Side-chain substitutions in a minibinder against a BrnT family toxin

The target was a bacterial BrnT family toxin: MDFDFIWDDEKYQRVVADHAVRFYEVVSAFDDPNGYETNDPAGHSDRWLWVGQTVQGRILAVVYTEEELPLYRLITAFDAEGRWLDAYHQRQRI

The starting binder was an 80-residue minibinder: SLEELRRRQAEIKRELEEEKEELNLPPEVVKRRLRKKLPSMSEEEMDDYAFVLSMMFSQTHNPIYMQLAYVVIAEIKARK

The two are predicted to dock like this:
């Protein structure tokens, strides 16, 4: 994983408060070899969603943008649910 | 709490700014000094430290900050 990550301080504090997701968890979710990328749930064409498992077994959905490669800006993160979680588990069977 | 988190982040940022000249040492020396501090830190303290290092990278563009953040994150992973 050769990505550099930045996160706006105010957004990170909101993510911690609302979802109890810490920075190290997000980084570890991107290291998941079984993770996958898909479109932004809110429909922004310049944002993406990464679904990946943390070292603690938590499966996160991370919204990010590709502003200045190799630099990625993290927007938000939360527990993966619904179709994203289902797709994650289905990938394990392939 | 969020107030406690903000206070720790500000303290870490102040410490890093006070020690910025030491970051001009060879990267392996800087990393070794950091690794000696990590055993005394909790996982929460280490996570706060890694986040502030990533913010310092975004503010200064000095790659040593992100390199140090990954050293801290690797330690957190090793404890899991």
């Amino acid at each position: 994983m050769d990505f550099d990550f930045i996160w706006d301080d105010e957004k990170y504090q909101r993510v911690v408060a609302d979802h109890a997701v810490r920075f190290y968890e997000v980084v570890s979710a991107f290291d998941d070899p079984n993770g996958y990328e898909t479109n932004d749930p809110a429909g922004h064409s310049d944002r993406w969603l990464w679904v990946g498992q943390t070292v603690q077994g938590r499966i996160l959905a991370v919204v990010y943008t590709e502003e200045e490669l190799p630099l990625y800006r993290l927007i938000t993160a939360f527990d993966a649910e619904g179709r994203w979680l289902d797709a994650y588990h289905q990938r394990q069977r392939i | 709490s969020l107030e406690e988190l903000r206070r720790r982040q500000a303290e870490i940022k102040r410490e890093l700014e006070e020690e910025k000249e030491e970051l001009n040492l060879p990267p392996e020396v800087v990393k070794r000094r950091l690794r000696k501090k990590l055993p005394s830190m909790s996982e929460e303290e280490m996570d706060d430290y890694a986040f502030v290092l990533s913010m310092m990278f975004s503010q200064t563009h000095n790659p040593i900050y992100m390199q140090l953040a990954y050293v801290v994150i690797a330690e957190i992973k090793a404890r899991k």

All structures and binding outcomes here were predicted by computation, and none was measured in an experiment.

When Leu5Tyr, Phe51Val and Ser54Met were introduced together into the starting binder, which served as the first reference, predicted binding weakened. In the binder's third helix, Phe51 had rested against target Trp7, Tyr12 and Phe23, and Ser54 against target Phe23. Leu5, in the first helix, had only grazed target Val16 and Arg22. The new design could not be placed reliably on the target, and this comparison could not apportion the loss among its substitutions.

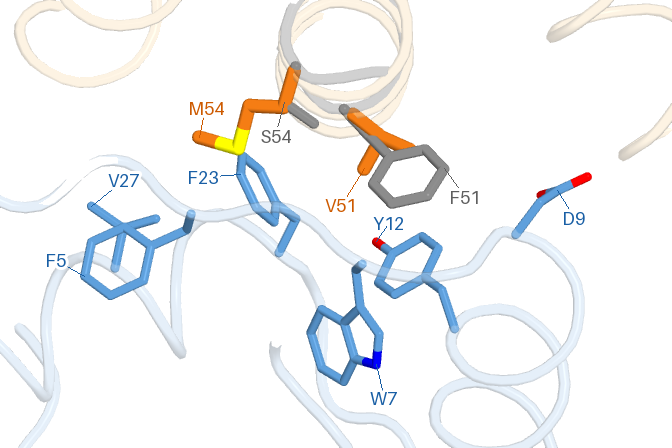
Phe51Val and Ser54Met overlaid on the reference pose near target Trp7, Tyr12 and Phe23, with old side chains gray, new ones orange and target residues blue. These views use one predicted model apiece and draw its polar contacts as dashes; only those that persist from model to model count as bonds in the text.

Taken on its own, Asp47Phe appeared to disfavor binding in the prediction. Binder Asp47, in the third helix, had formed a salt bridge with target Arg22 and hydrogen bonds to target Tyr12 and the backbone of Tyr24. A phenyl ring can supply none of these and needs much more room, so either lost polarity or added bulk may have mattered. No dependable pose emerged, and the reference stayed.

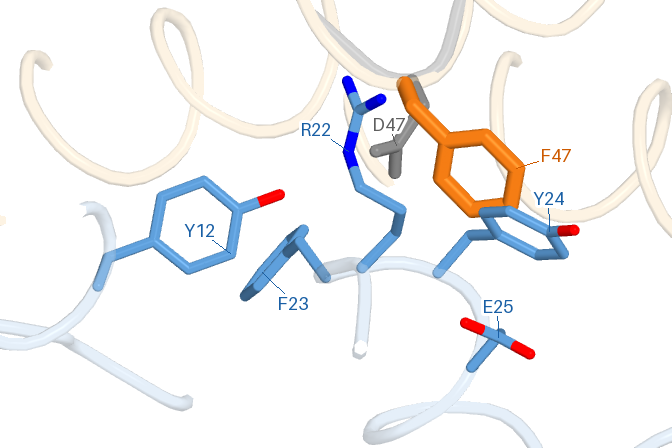
Asp47Phe overlaid on the reference pose beside target Tyr12, Arg22 and Tyr24.

Phe51Val alone was predicted to be affinity-reducing and was dropped. This design also lacked a trustworthy pose, but the old contacts suggested a reason: a short, branched valine probably could not span the aromatic surface of target Trp7, Tyr12 and Phe23 as phenylalanine had. This substitution could therefore have accounted for the first design's loss, although that did not clear its companions.

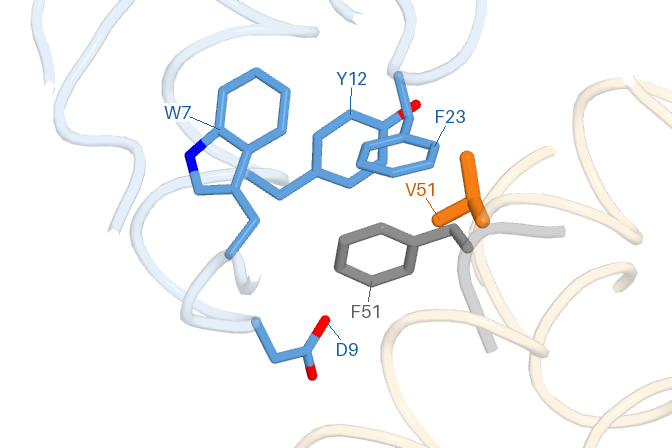
Phe51Val with target Trp7, Asp9, Tyr12 and Phe23.

Met66Trp appeared inconsequential for predicted binding. Methionine, in the binder's fourth helix, had only brushed target Asp4 and Phe5, whereas tryptophan lay against both, reached target Phe23 and hydrogen-bonded to Asp4. Binder Ser54 gained a hydrogen bond to the target backbone at Phe5, while binder Tyr70 lost its own at Phe3. The gains and the loss may have offset each other, and the reference was unchanged.

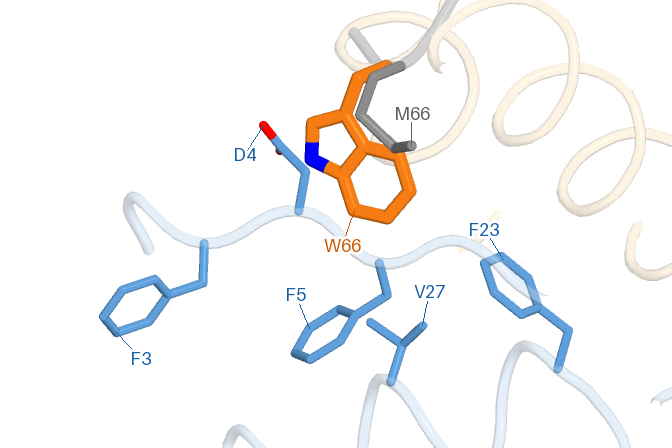
Met66Trp with target Asp4, Phe5 and Phe23.

When Asp47Gly, Met66Phe and Tyr70Lys were introduced into the reference, predicted binding improved, and this design became the new reference. Glycine gave up the aspartate's salt bridge and hydrogen bonds, and only skimmed target Phe23 and Tyr24. In the binder's fourth helix, Phe66 settled against target Asp4 and Leu71, and Lys70 met target Asp4 in place of the tyrosine's contacts with target Phe3 and Val27.

Elsewhere, binder Glu43 gained packing against target Tyr24 and a hydrogen bond to target Gln56, and binder Glu44 came against target Arg22, while binder Gln9, Ser54 and Phe57 lost contacts. Removing the side chain at position 47 may have let the third helix sit differently, but this design alone could not assign the credit.

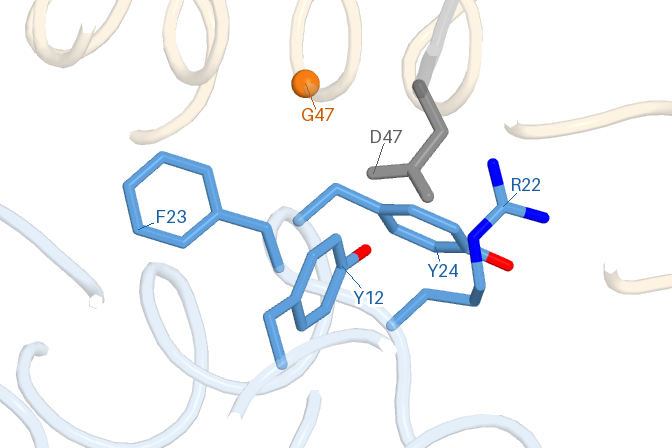
Asp47Gly with target Tyr12, Arg22, Phe23 and Tyr24.

By itself, Lys80Asn appeared to favor binding in the model and was carried forward. In the reference, this last residue of the binder had lain against target Val55 and formed a salt bridge with target Asp31. Asparagine kept only the Val55 contact, so the contacts did not explain the gain. An exposed salt bridge at a flexible chain end may simply have been worth little.

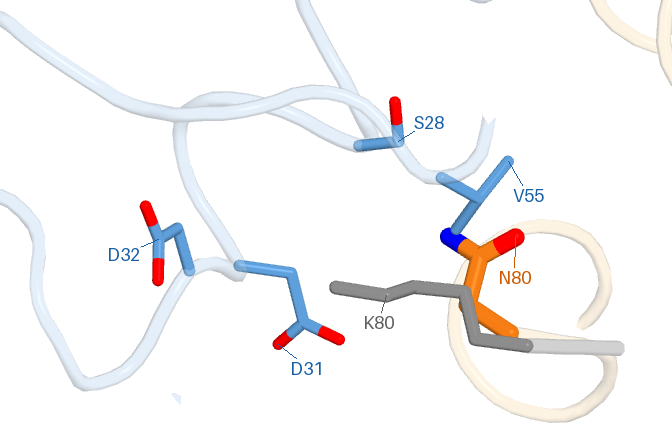
Lys80Asn with target Asp31 and Val55.

The prediction classed Gly47Asp as strongly affinity-reducing, so glycine stayed. Restoring the starting residue beside target Phe23 and Tyr24 left the binder without a credible pose. Although aspartate had made attractive polar contacts in the starting design, the newer arrangement apparently had no room for its bulk or charge. This suggested that glycine had contributed to the earlier combined gain.

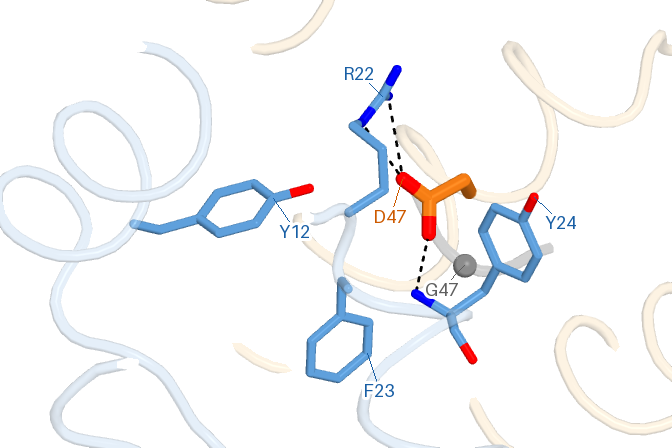
Gly47Asp with target Tyr12, Arg22, Phe23 and Tyr24.

Phe66Met appeared beneficial to predicted binding and entered the reference. The restored methionine kept contact with target Asp4 but not Leu71, and binder Lys70 now formed a salt bridge with that aspartate. A flexible chain in place of a rigid ring may have let the charges pair. Phe66 had thus belonged to an improved design without being the better residue for its position.

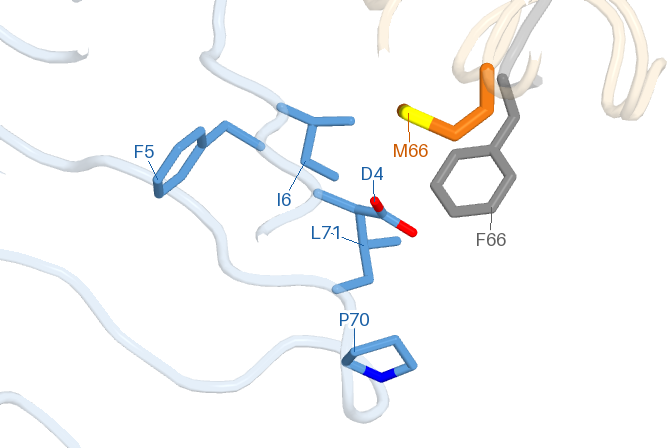
Phe66Met with target Asp4, Phe5 and Leu71.

When Phe51Leu was introduced into the reference, modelled binding weakened, and phenylalanine was retained. Leucine still reached target Trp7, Tyr12 and Phe23 but no longer Asp9, while binder Ser54 gained contact with target Ile6 and a hydrogen bond to the backbone of target Phe5. Together with the valine result, this suggested that the aromatic patch preferred a broad, flat ring to a smaller aliphatic group.

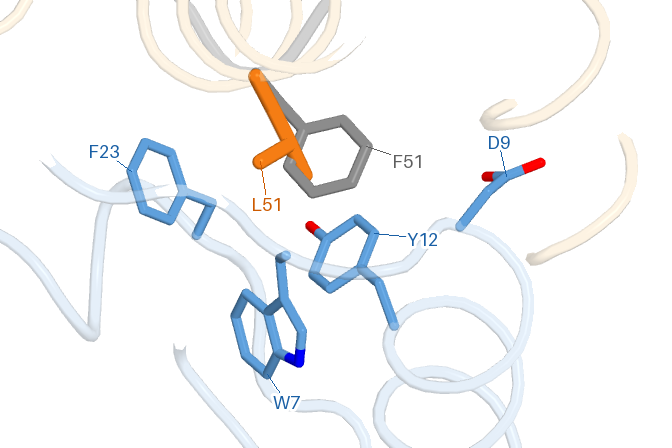
Phe51Leu with target Trp7, Asp9, Tyr12 and Phe23.

Taken together, Leu5Ala, Gly47Ser and Ile76Asn were predicted to disfavor binding strongly, and none was kept. Binder Ala5 lost the leucine's packing against target Tyr12 and Val16, and Asn76, in the fourth helix, lost the isoleucine's against target Val27. Binder Ser47 pressed against target Tyr24, and among other shifts binder Phe51 parted from target Trp7. Lost hydrophobic surface and crowding at position 47 were both plausible causes, but could not be separated.

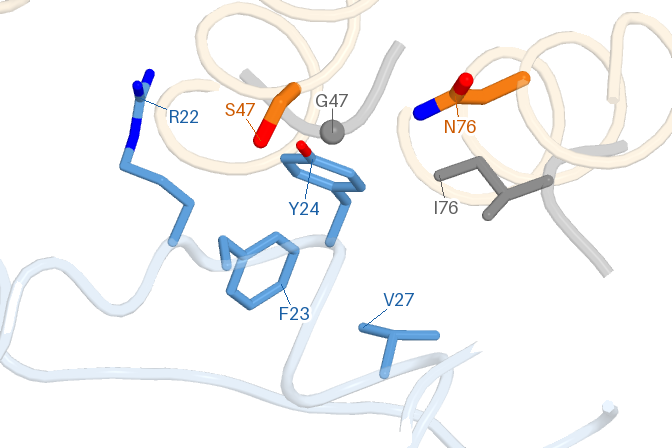
Gly47Ser and Ile76Asn with target Phe23, Tyr24 and Val27.

Arg6Met was computed to be affinity-neutral, leaving the reference as it was. Arginine, in the binder's first helix, had lain along target Gln13 and hydrogen-bonded to it. Methionine made only glancing contact there, and binder Phe51 lost touch with target Asp9. The hydrogen bond probably added little, as is common where water can satisfy the same polar groups.

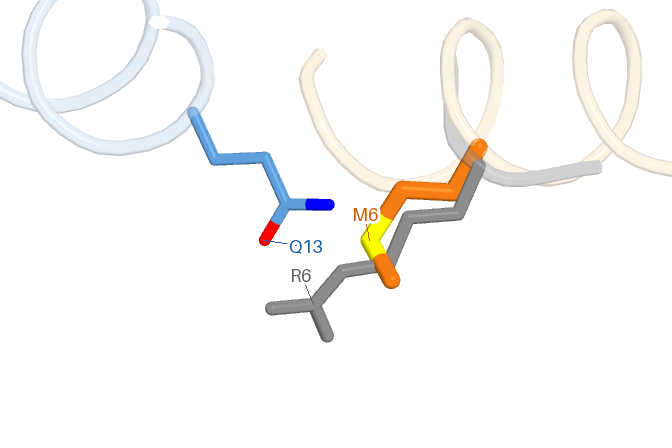
Arg6Met with target Gln13.

Val52Lys appeared highly detrimental to predicted binding and was discarded. Binder Val52, in the third helix, had made no consistent contact with the target, and the new design had no reliable pose, so direct contacts offered no explanation. One possibility was that valine helped pack the binder's own helices, and that a charge there disturbed the support for neighboring Phe51.

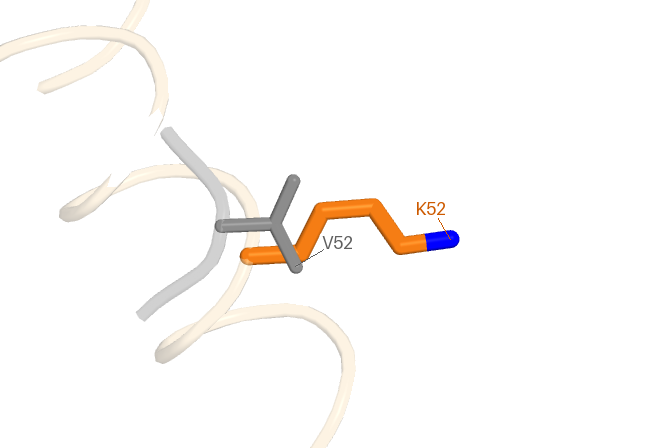
Val52Lys, with no target residue near enough to be drawn.

When Ile73Leu was introduced, predicted binding improved, and the design became the reference. Isoleucine, in the binder's fourth helix, had only lightly met target Phe5, Phe23 and Val27, whereas leucine nestled against target Phe23, Tyr24 and Val27. Binder Ser54 gained contact with target Phe23 and a hydrogen bond to the backbone of target Phe5, and binder Phe57 reached target Leu71, although binder Leu5 and Glu44 lost some packing. Because the two side chains are isomers, the gain probably came from shape, with leucine branching farther from the backbone, or from its greater preference for helices.

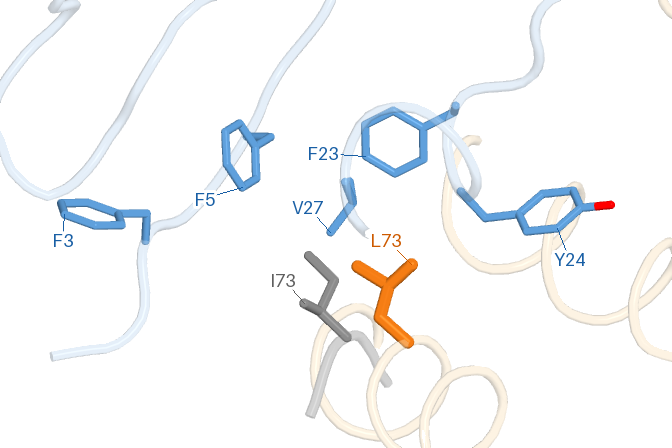
Ile73Leu with target Phe5, Phe23, Tyr24 and Val27.

On its own, Ser58Ile appeared to disfavor binding in the model and was not adopted. Isoleucine, in the binder's third helix, made fuller contact with target Ile6 than serine had. One turn away, however, binder Ser54 lost its hydrogen bond to the backbone of target Phe5 and its packing against target Phe23. The larger side chain may have propped this stretch of helix away from the target.

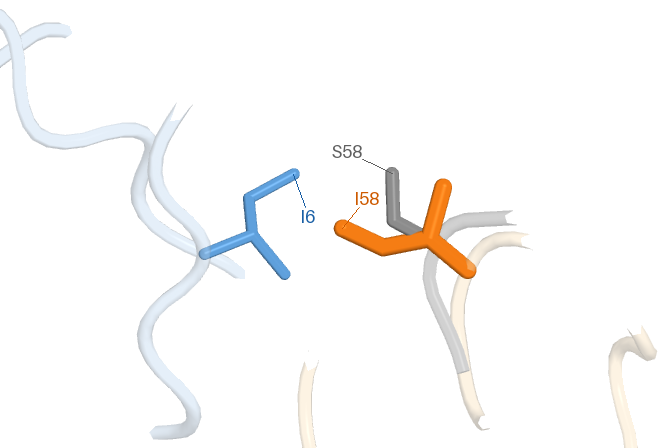
Ser58Ile with target Ile6.

The combination of Ser54Trp, Lys77Tyr and Asn80Leu was predicted to be strongly affinity-reducing, and the reference stood. Binder Trp54 spread over target Met1, Phe5 and Phe23 and still bonded to the Phe5 backbone, while binder Leu80 covered target Val55 and Gln56. In the fourth helix, Tyr77 reached target Tyr24, Ser28 and Val55 but gave up the lysine's salt bridge with target Asp31.

Binder Glu43, Phe57 and Leu73 also lost their respective interactions with target Gln56, Leu71 and Phe23. The added bulk may have displaced more useful contacts, though no single substitution could be blamed.

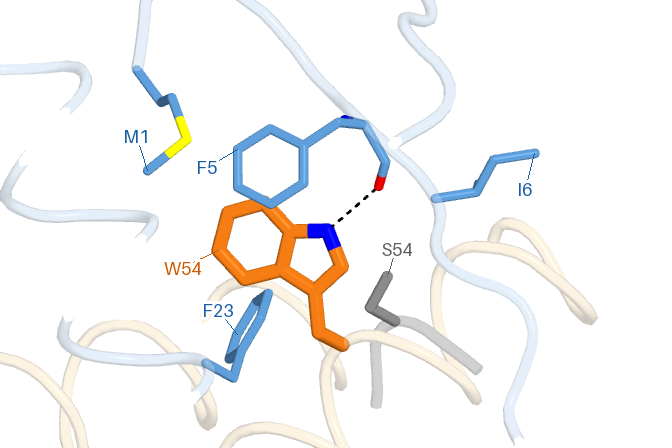
Ser54Trp with target Met1, Phe5, Ile6 and Phe23.

Leu2His, Gln9Arg and Lys77His together appeared highly detrimental to predicted binding and were set aside. In the binder's first helix, His2 lay against target Ala17 instead of Gln13, Arg9 formed a salt bridge with target Asp9, and Arg6 lost its packing against target Gln13. Binder His77 touched target Val55 but did not pair with target Asp31. Both designs that removed this pairing fared much worse, which hinted at its value, although each carried other substitutions.

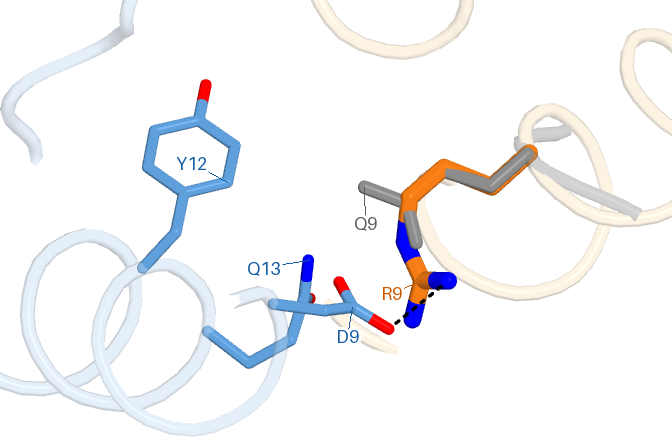
Gln9Arg with target Asp9, Tyr12 and Gln13.

The best design carried Asp47Gly, Tyr70Lys, Ile73Leu and Lys80Asn. It had a confidently modelled interface and was predicted to bind far better than the starting binder.

Its sequence was: SLEELRRRQAEIKRELEEEKEELNLPPEVVKRRLRKKLPSMSEEEMGDYAFVLSMMFSQTHNPIYMQLAKVVLAEIKARN

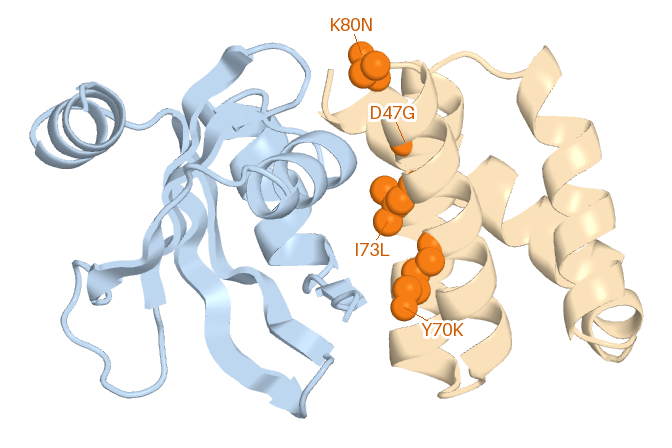
The whole final complex, with the target pale blue, the binder pale orange and the side chains that differ from the start as orange spheres.

Overall, the predictions favored a binder whose third and fourth helices fitted the target's hydrophobic surface around Tyr12, Phe23, Tyr24 and Val27. They preferred an aromatic ring at binder position 51, where valine and leucine both fell short, and leucine over isoleucine at 73. Small residues suited the positions nearby: glycine at 47, serine at 58 and possibly serine at 54, which was never changed alone. Flexible methionine did better than phenylalanine at 66, and neutral asparagine better than lysine at 80, while position 6 tolerated the loss of its arginine.

Around that surface, the favored design paired binder Lys70 with target Asp4 and binder Lys77 with target Asp31, although neither lysine was tested in isolation. The predictions argued against bulk or charge at binder position 47, a lysine in place of Val52, and larger side chains that gained local contacts at the expense of their neighbors' fit.